Scientist: A methionine on a strand of bacterial acylphosphatase sits within the site this nanobody faces.

The target sequence is: MSEIRKRIVFYGRVQGVGFRYTAKYLAQSLQLTGWVKNEWDGTVTMEIQGREPMINKLLVGLNQGHFITIEGMDTEEIPLEKESSFTVR

The starting nanobody, numbered sequentially rather than by an antibody scheme, is: QLQLVESGGGLVQAGGSLRLSCTASGFTSLMGWFRQGPGKEREFVASIYSDGGFTNYADSVKGRFTISRDNAKNTLYLQMNSLKSEDTAVYYCAASEKRKRGYASDEELYDYWGKGTRVTVSS

Modelled complex:
């Protein structure tokens, strides 16, 4: 019932493959908030907040992206934030 | 400490199938299978995350092996089909409770290891 917030770092073929826009599309459709950002080292960092089943659906959706290949994932639960949207950084 | 117990190893003919299981004594964020063949270094086989069910496979097993997990039972599975003699190895269950940066194929991400279950593929 309650919302959670996660910080996730994605490794693999995750930049230049539409990852951030796929994440934004999924987050909007699943009523999740947060942000997603490309990092200098080729990874993608995402903070995602909402009901855990919806966060899991977003992750499944990312895994189904034709050009996205997730080879590693570092996940940490972090404190909730007041947010109304999901943004690309 | 987290404990991992493998089962399901045995002798099987080439082209056959076998299913390995591994039960963890507690929660894991990442689980995987590694194997060590005779005279070889231990190598990555497959991994699966609790979040999103993301899987990774070594190229040598893609299309033949399927990794899965049952989070409610803390149990990891490896379905091995179309087995070849080169699949002969001791198969190790491995896990990490903690979130770690890096690639799931890297042995350094796994803190806990089972004792292994032997798989022998005969021709």
């Amino acid at each position: 019932m309650s919302e959670i917030r996660k910080r996730i770092v994605f490794y693999g073929r995750v930049q230049g493959v539409g990852f951030r826009y796929t994440a934004k599309y999924l987050a909007q459709s699943l009523q999740l908030t947060g942000w997603v950002k490309n990092e200098w080292d080729g990874t993608v960092t995402m903070e995602i907040q909402g009901r855990e089943p919806m966060i899991n659906k977003l992750l499944v959706g990312l895994n189904q992206g034709h050009f996205i290949t997730i080879e590693g994932m570092d996940t940490e639960e972090i404190p909730l934030e007041k947010e109304s949207s999901f943004t690309v950084r | 400490q987290l404990q991992l117990v493998e089962s399901g190893g045995g002798l099987v003919q080439a082209g056959g199938s076998l299913r390995l299981s591994c039960t963890a004594s507690g929660f894991t964020s990442l689980m995987g299978w590694f194997r060590q063949g005779p005279g070889k270094e231990r190598e990555f086989v497959a991994s699966i995350y609790s979040d999103g069910g993301f899987t990774n496979y070594a190229d040598s097993v893609k299309g033949r092996f399927t990794i899965s997990r049952d989070n409610a039972k803390n149990t990891l599975y490896l379905q091995m089909n179309s087995l070849k003699s080169e699949d002969t190895a001791v198969y190790y269950c491995a896990a990490s409770e903690k979130r770690k940066r890096g690639y799931a194929s890297d042995e350094e991400l796994y803190d806990y290891w089972g004792k292994g279950t032997r798989v022998t593929v005969s021709s």

Colleague: That is target Met73, on the strand running through Ile70 to Thr75, with helix residues Leu59 and Asn63 nearby. All structures and binding effects here are predictions, not experimental findings.

Scientist: Take G52K+R99K. Binder Gly52 grazes target Leu59 and Val60, while binder Arg99 lies against target Asp74, Thr75 and Glu76 and hydrogen-bonds to the Thr75 backbone.

Colleague: The mutant ranks lower than the starting design, which remains the template, our best so far. It has no reliable pose. Lysine may crowd the helix or fail to reproduce arginine's contacts, but the effects cannot be separated.

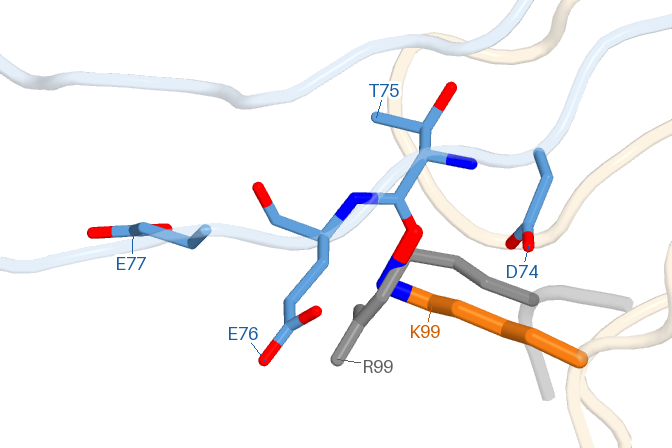
R99K beside target Asp74, Thr75 and Glu76, with the old side chain gray, the new one orange and target residues blue. In every panel, a dashed line is a polar contact in that particular model; the discussion ignores those that don't recur across predictions.

Scientist: What about R101H? Binder Arg101 touches target Val9 and Tyr11 and forms a salt bridge with Asp74.

Colleague: It ranks about level, so the template stays. Histidine's placement is uncertain, but the tie suggests that this salt bridge contributes little.

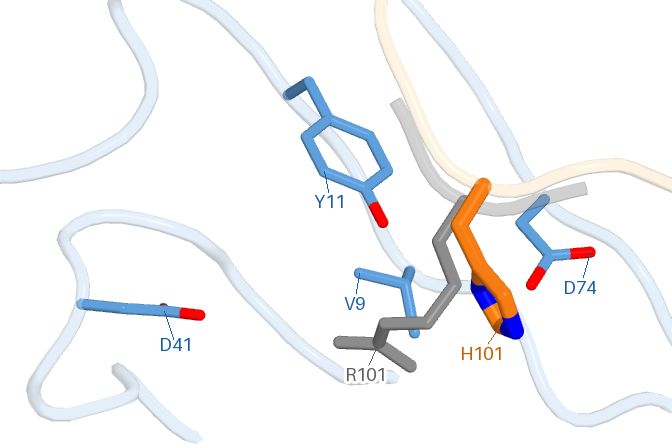
R101H near target Val9, Tyr11 and Asp74.

Scientist: Y103P replaces a binder tyrosine resting against target Tyr11 and Glu71.

Colleague: That is a poorer predicted binder, with no dependable pose. Proline removes the aromatic surface and may distort the neighboring backbone, where binder Ala104 hydrogen-bonds to target Glu71.

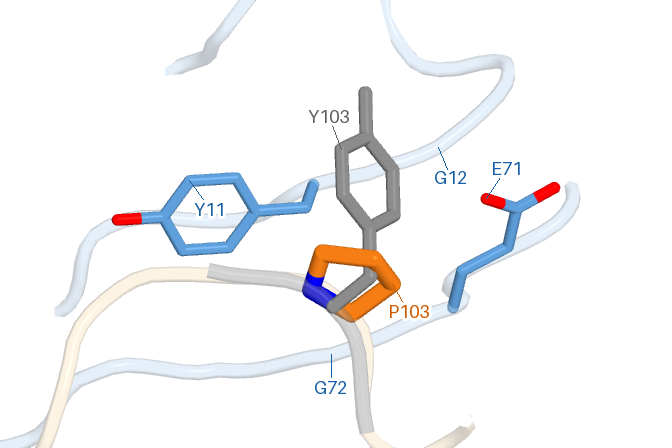
Y103P near target Tyr11 and Glu71.

Scientist: And D51N? Binder Asp51 makes a salt bridge with target Lys6 and touches Leu59.

Colleague: It is inferior by the score, and its contacts are unresolved. Asparagine is similar in size but neutral, so the lost charge is the likely cost.

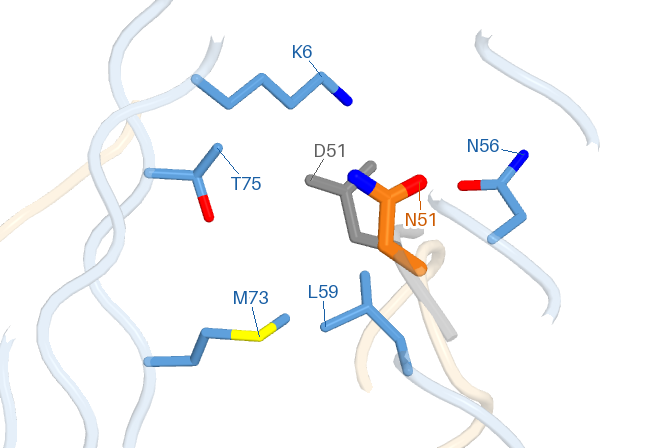
D51N beside target Lys6 and Leu59.

Scientist: Consider N56G+G102A. Binder Asn56 hydrogen-bonds to the target's Ile70 backbone and touches Glu71, and the backbone of binder Gly102 bonds to target Tyr11.

Colleague: This is expected to be a weaker binder. No clear pose emerges; losing the asparagine side chain, adding a methyl at 102, or both could be responsible.

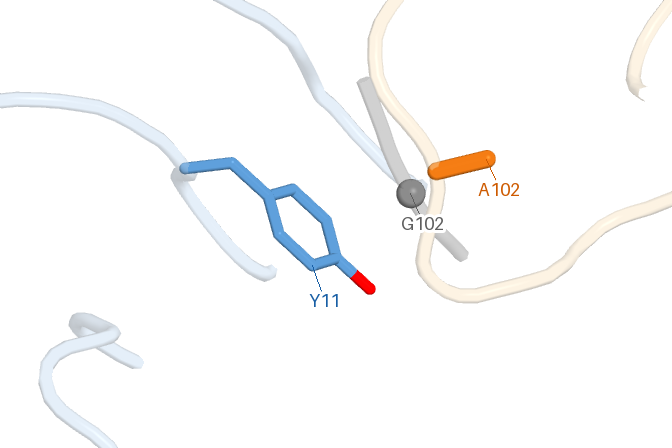
G102A beside target Tyr11.

Scientist: Y49R+R99L replaces Arg99 along with binder Tyr49, which covers target Gly72 and Met73 and hydrogen-bonds to the Met73 backbone.

Colleague: The pair ranks lower and cannot be placed with confidence. Two hydrogen bonds to the target's backbone are at risk, so neither replacement takes the blame alone.

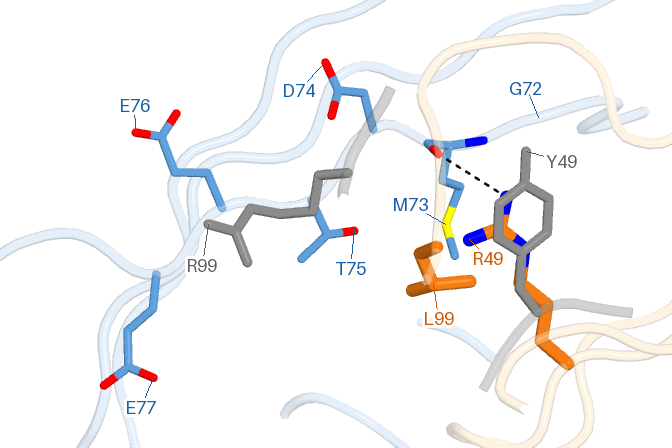
Y49R+R99L along target Gly72 to Glu77.

Scientist: What if only that tyrosine changes, as in Y49T?

Colleague: The mutant is a poorer predicted binder. Its pose is uncertain, but threonine is probably too short to supply either the ring's packing or the bond to target Met73.

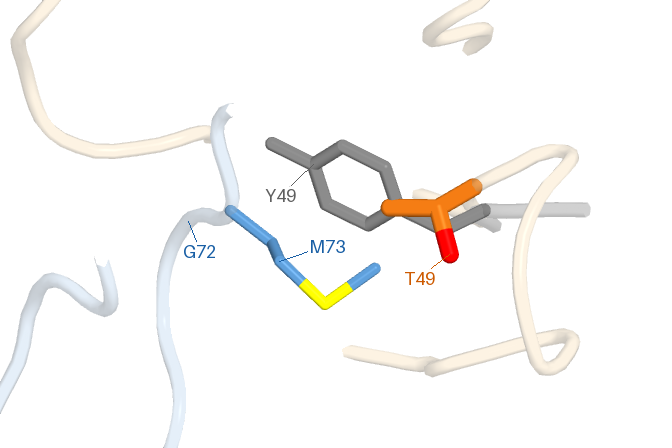
Y49T beside target Gly72 and Met73.

Scientist: G102F puts a ring on the binder glycine whose backbone bonds to target Tyr11.

Colleague: It ranks lower, without a trustworthy pose. There may be too little room for a ring there.

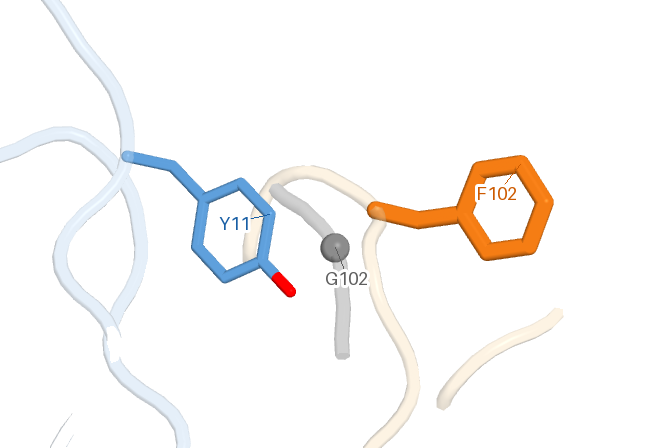
G102F beside target Tyr11.

Scientist: And G102D, at the same contact?

Colleague: Also inferior by the score, and again unplaced. Charge could matter, but a simpler inference is that this loop accommodates side chains poorly at 102.

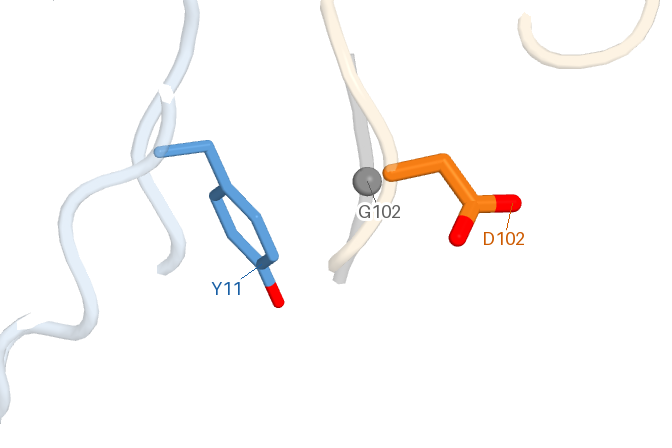
G102D beside target Tyr11.

Scientist: How does G102P fare there?

Colleague: It is expected to be a weaker binder, with no settled pose. Three very different side chains all lose, suggesting a need for glycine's small size or backbone freedom.

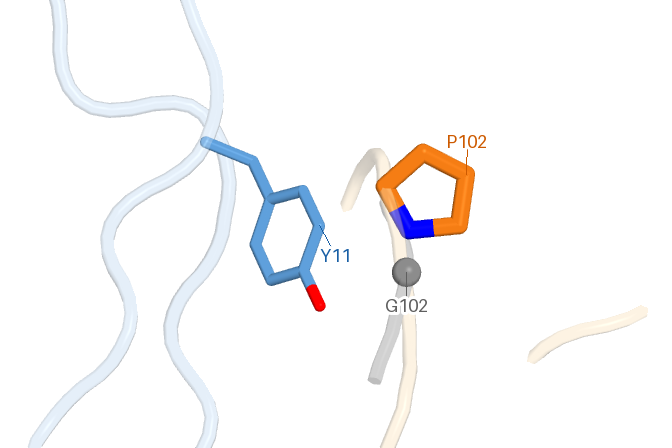
G102P beside target Tyr11.

Scientist: D51E lengthens the binder acid that meets target Lys6 and Leu59.

Colleague: This is a far better predicted binder and becomes the template. Binder Glu51 rests against target Met73 instead of pairing with Lys6, and binder Arg99 gains a salt bridge to target Glu76. The extra methylene plausibly improves packing while keeping the charge that asparagine lacks.

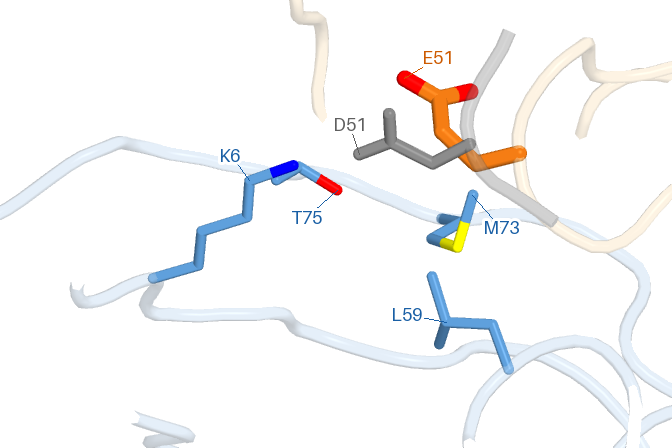
D51E among target Lys6, Leu59 and Met73.

Scientist: Now F54S+R101P. Binder Phe54 nestles among target Leu59, Asn63, Ile70 and Met73, and in this template binder Arg101 touches target Asp74.

Colleague: The mutant ranks far lower and lacks a reliable pose. Serine probably leaves a largely hydrophobic patch uncovered, and proline may bend the loop, but their shares are unknown.

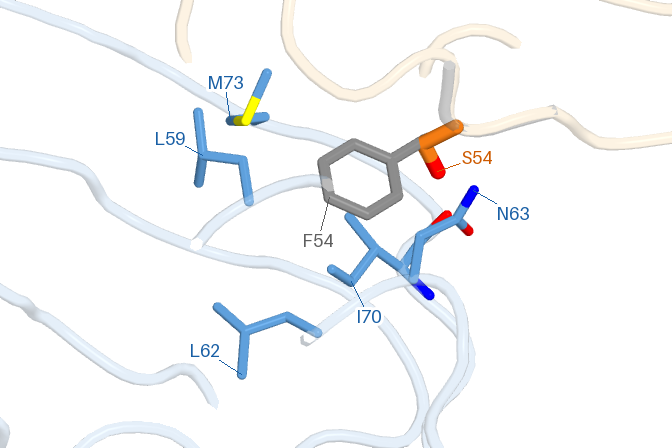
F54S laid onto the template's pose, near target Leu59, Asn63, Ile70 and Met73.

Scientist: Y49F removes just the hydroxyl from the binder tyrosine bonded to target Met73.

Colleague: It is far inferior by the score. The ring still covers target Gly72 and Met73, but the hydrogen bond is gone. The binder also loses Glu51's packing, Arg99's salt bridge and Gly102's bond to target Tyr11. The hydroxyl seems to hold the wider interface in register.

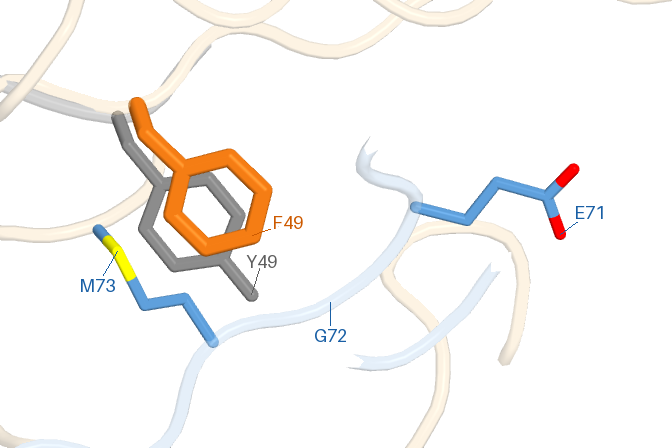
Y49F beside target Glu71, Gly72 and Met73.

Scientist: F54W+K100N enlarges the ring on the hydrophobic patch and replaces binder Lys100, which only brushes target Met73 and Asp74.

Colleague: The ranking is essentially unchanged, and neither replacement is kept. Tryptophan retains the old contacts, reaches target Phe10 and hydrogen-bonds to the Leu59 backbone, while binder Asn100's backbone bonds to target Asp74. These added contacts do not explain the tie.

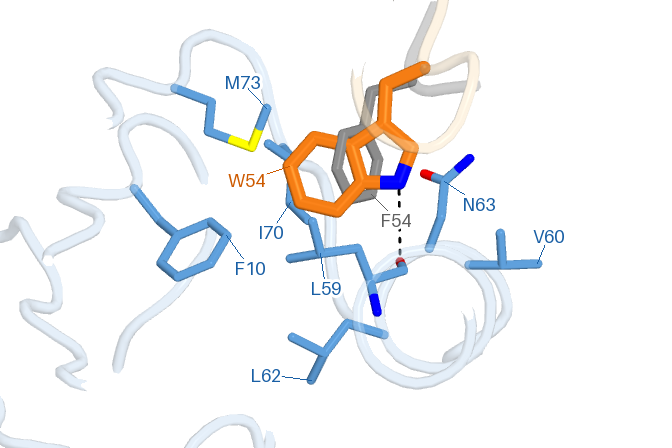
F54W among target Phe10, Leu59, Asn63, Ile70 and Met73.

Scientist: What of F54M+R99I? It changes the same ring, plus the binder arginine bonded to target Thr75 and Glu76.

Colleague: That is expected to be a much weaker binder. Binder Met54 misses target Leu59, and binder Ile99 touches target Met73 and Asp74 without arginine's polar bonds. Binder Glu51 trades Met73 for target Lys6, near the like charge of target Glu52, and binder Gly102 loses its hydrogen bond. Either replacement could drive this rearrangement.

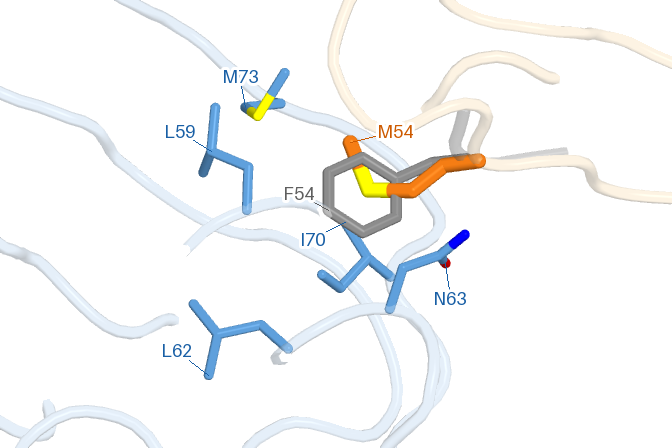
F54M among target Leu59, Asn63, Ile70 and Met73.

Scientist: And R99P alone, replacing that arginine against target Thr75 and Glu76?

Colleague: It ranks far higher and joins Glu51 in the template. Proline sits against target Asp74 and Thr75, and binder Lys100 gains a backbone-to-backbone hydrogen bond with target Met73. Proline may fix the loop in a shape that suits the strand, outweighing the lost polar bonds. Lysine, leucine and isoleucine lack that constraint, though each appears only in a double mutant.

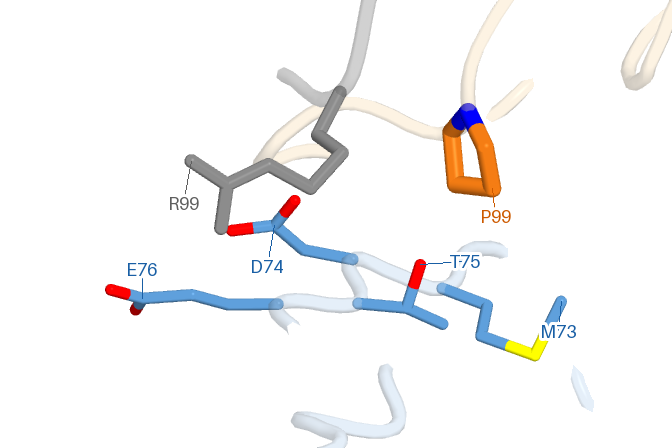
R99P along target Met73 to Glu76.

Scientist: F54I+T55A changes the phenylalanine on the hydrophobic patch and binder Thr55, which scarcely reaches target Ile70.

Colleague: The mutant is superior by the score, so both enter the template. Binder Ile54 contacts target Asn63, Ile70 and Met73, while Ala55 makes no lasting contact. Binder Gly52's backbone bond moves from target Asn63 to target Asn56. Binder Glu51 leaves Met73 for a salt bridge with target Lys6, close to target Glu52, and binder Lys100 loses its backbone bond. The binder may sit better against the helix, but neither replacement earns sole credit.

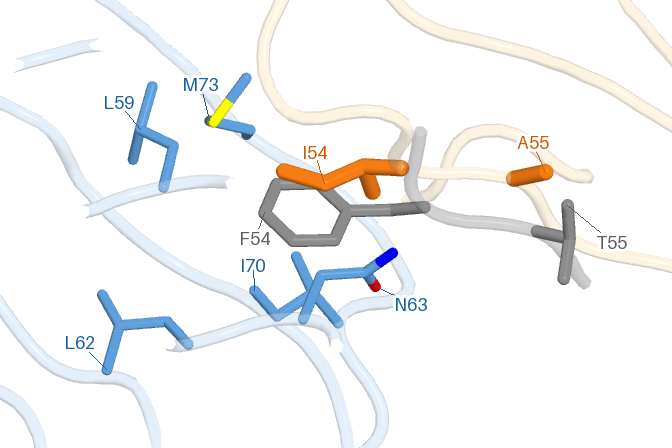
F54I+T55A near target Leu59, Asn63, Ile70 and Met73.

Scientist: I54L moves a branch on the side chain touching target Asn63, Ile70 and Met73.

Colleague: It is a far poorer predicted binder. Leucine touches the same three residues, yet the backbones of binder Gly52 and Gly53 lose their bonds to target Asn56 and Asn63, respectively. In this template, isoleucine's shape probably lets those glycines approach the helix.

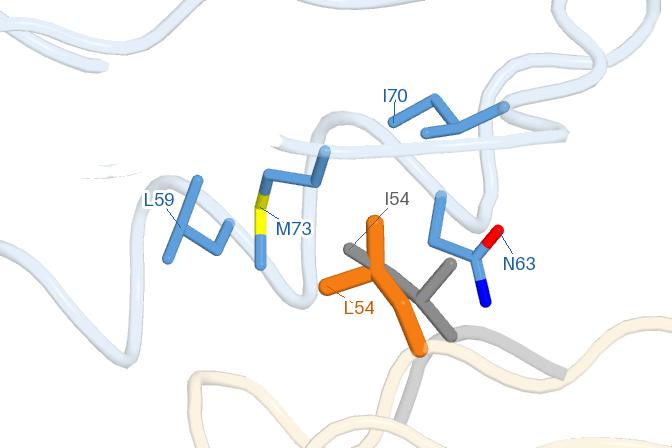
I54L among target Asn63, Ile70 and Met73.

Scientist: Which design ranks highest overall?

Colleague: The one carrying D51E+F54I+T55A+R99P, a far better predicted binder than the start, with a confidently modelled interface.

Its sequence is: QLQLVESGGGLVQAGGSLRLSCTASGFTSLMGWFRQGPGKEREFVASIYSEGGIANYADSVKGRFTISRDNAKNTLYLQMNSLKSEDTAVYYCAASEKPKRGYASDEELYDYWGKGTRVTVSS

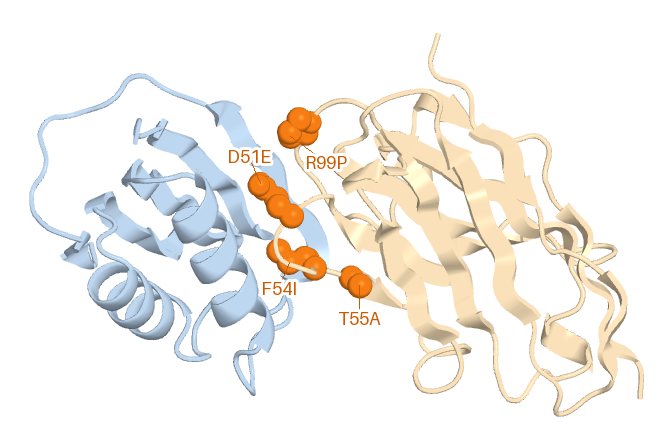
The whole final complex, with the target pale blue, the binder pale orange and side chains differing from the start as orange spheres.

Scientist: So what does this target want from a binder?

Colleague: The predictions favor hydrogen bonds to the backbone of its strand: binder Tyr49 to target Met73, binder Asn56 to target Ile70, and binder Ala104 to target Glu71. They favor glutamate at 51 near target Lys6, proline at 99 against target Asp74 and Thr75, and tyrosine at 103 against target Tyr11. Position 54 suits a hydrophobic side chain of particular shape, best as isoleucine alongside Ala55, with binder Gly52 and Gly53 bonding to the helix. Position 101 tolerates histidine.

They disfavor losing Tyr49's hydroxyl, neutralizing 51, leucine at 54, proline at 103 and replacing Gly102. Shape and backbone fit appear to matter more here than simply adding contacts.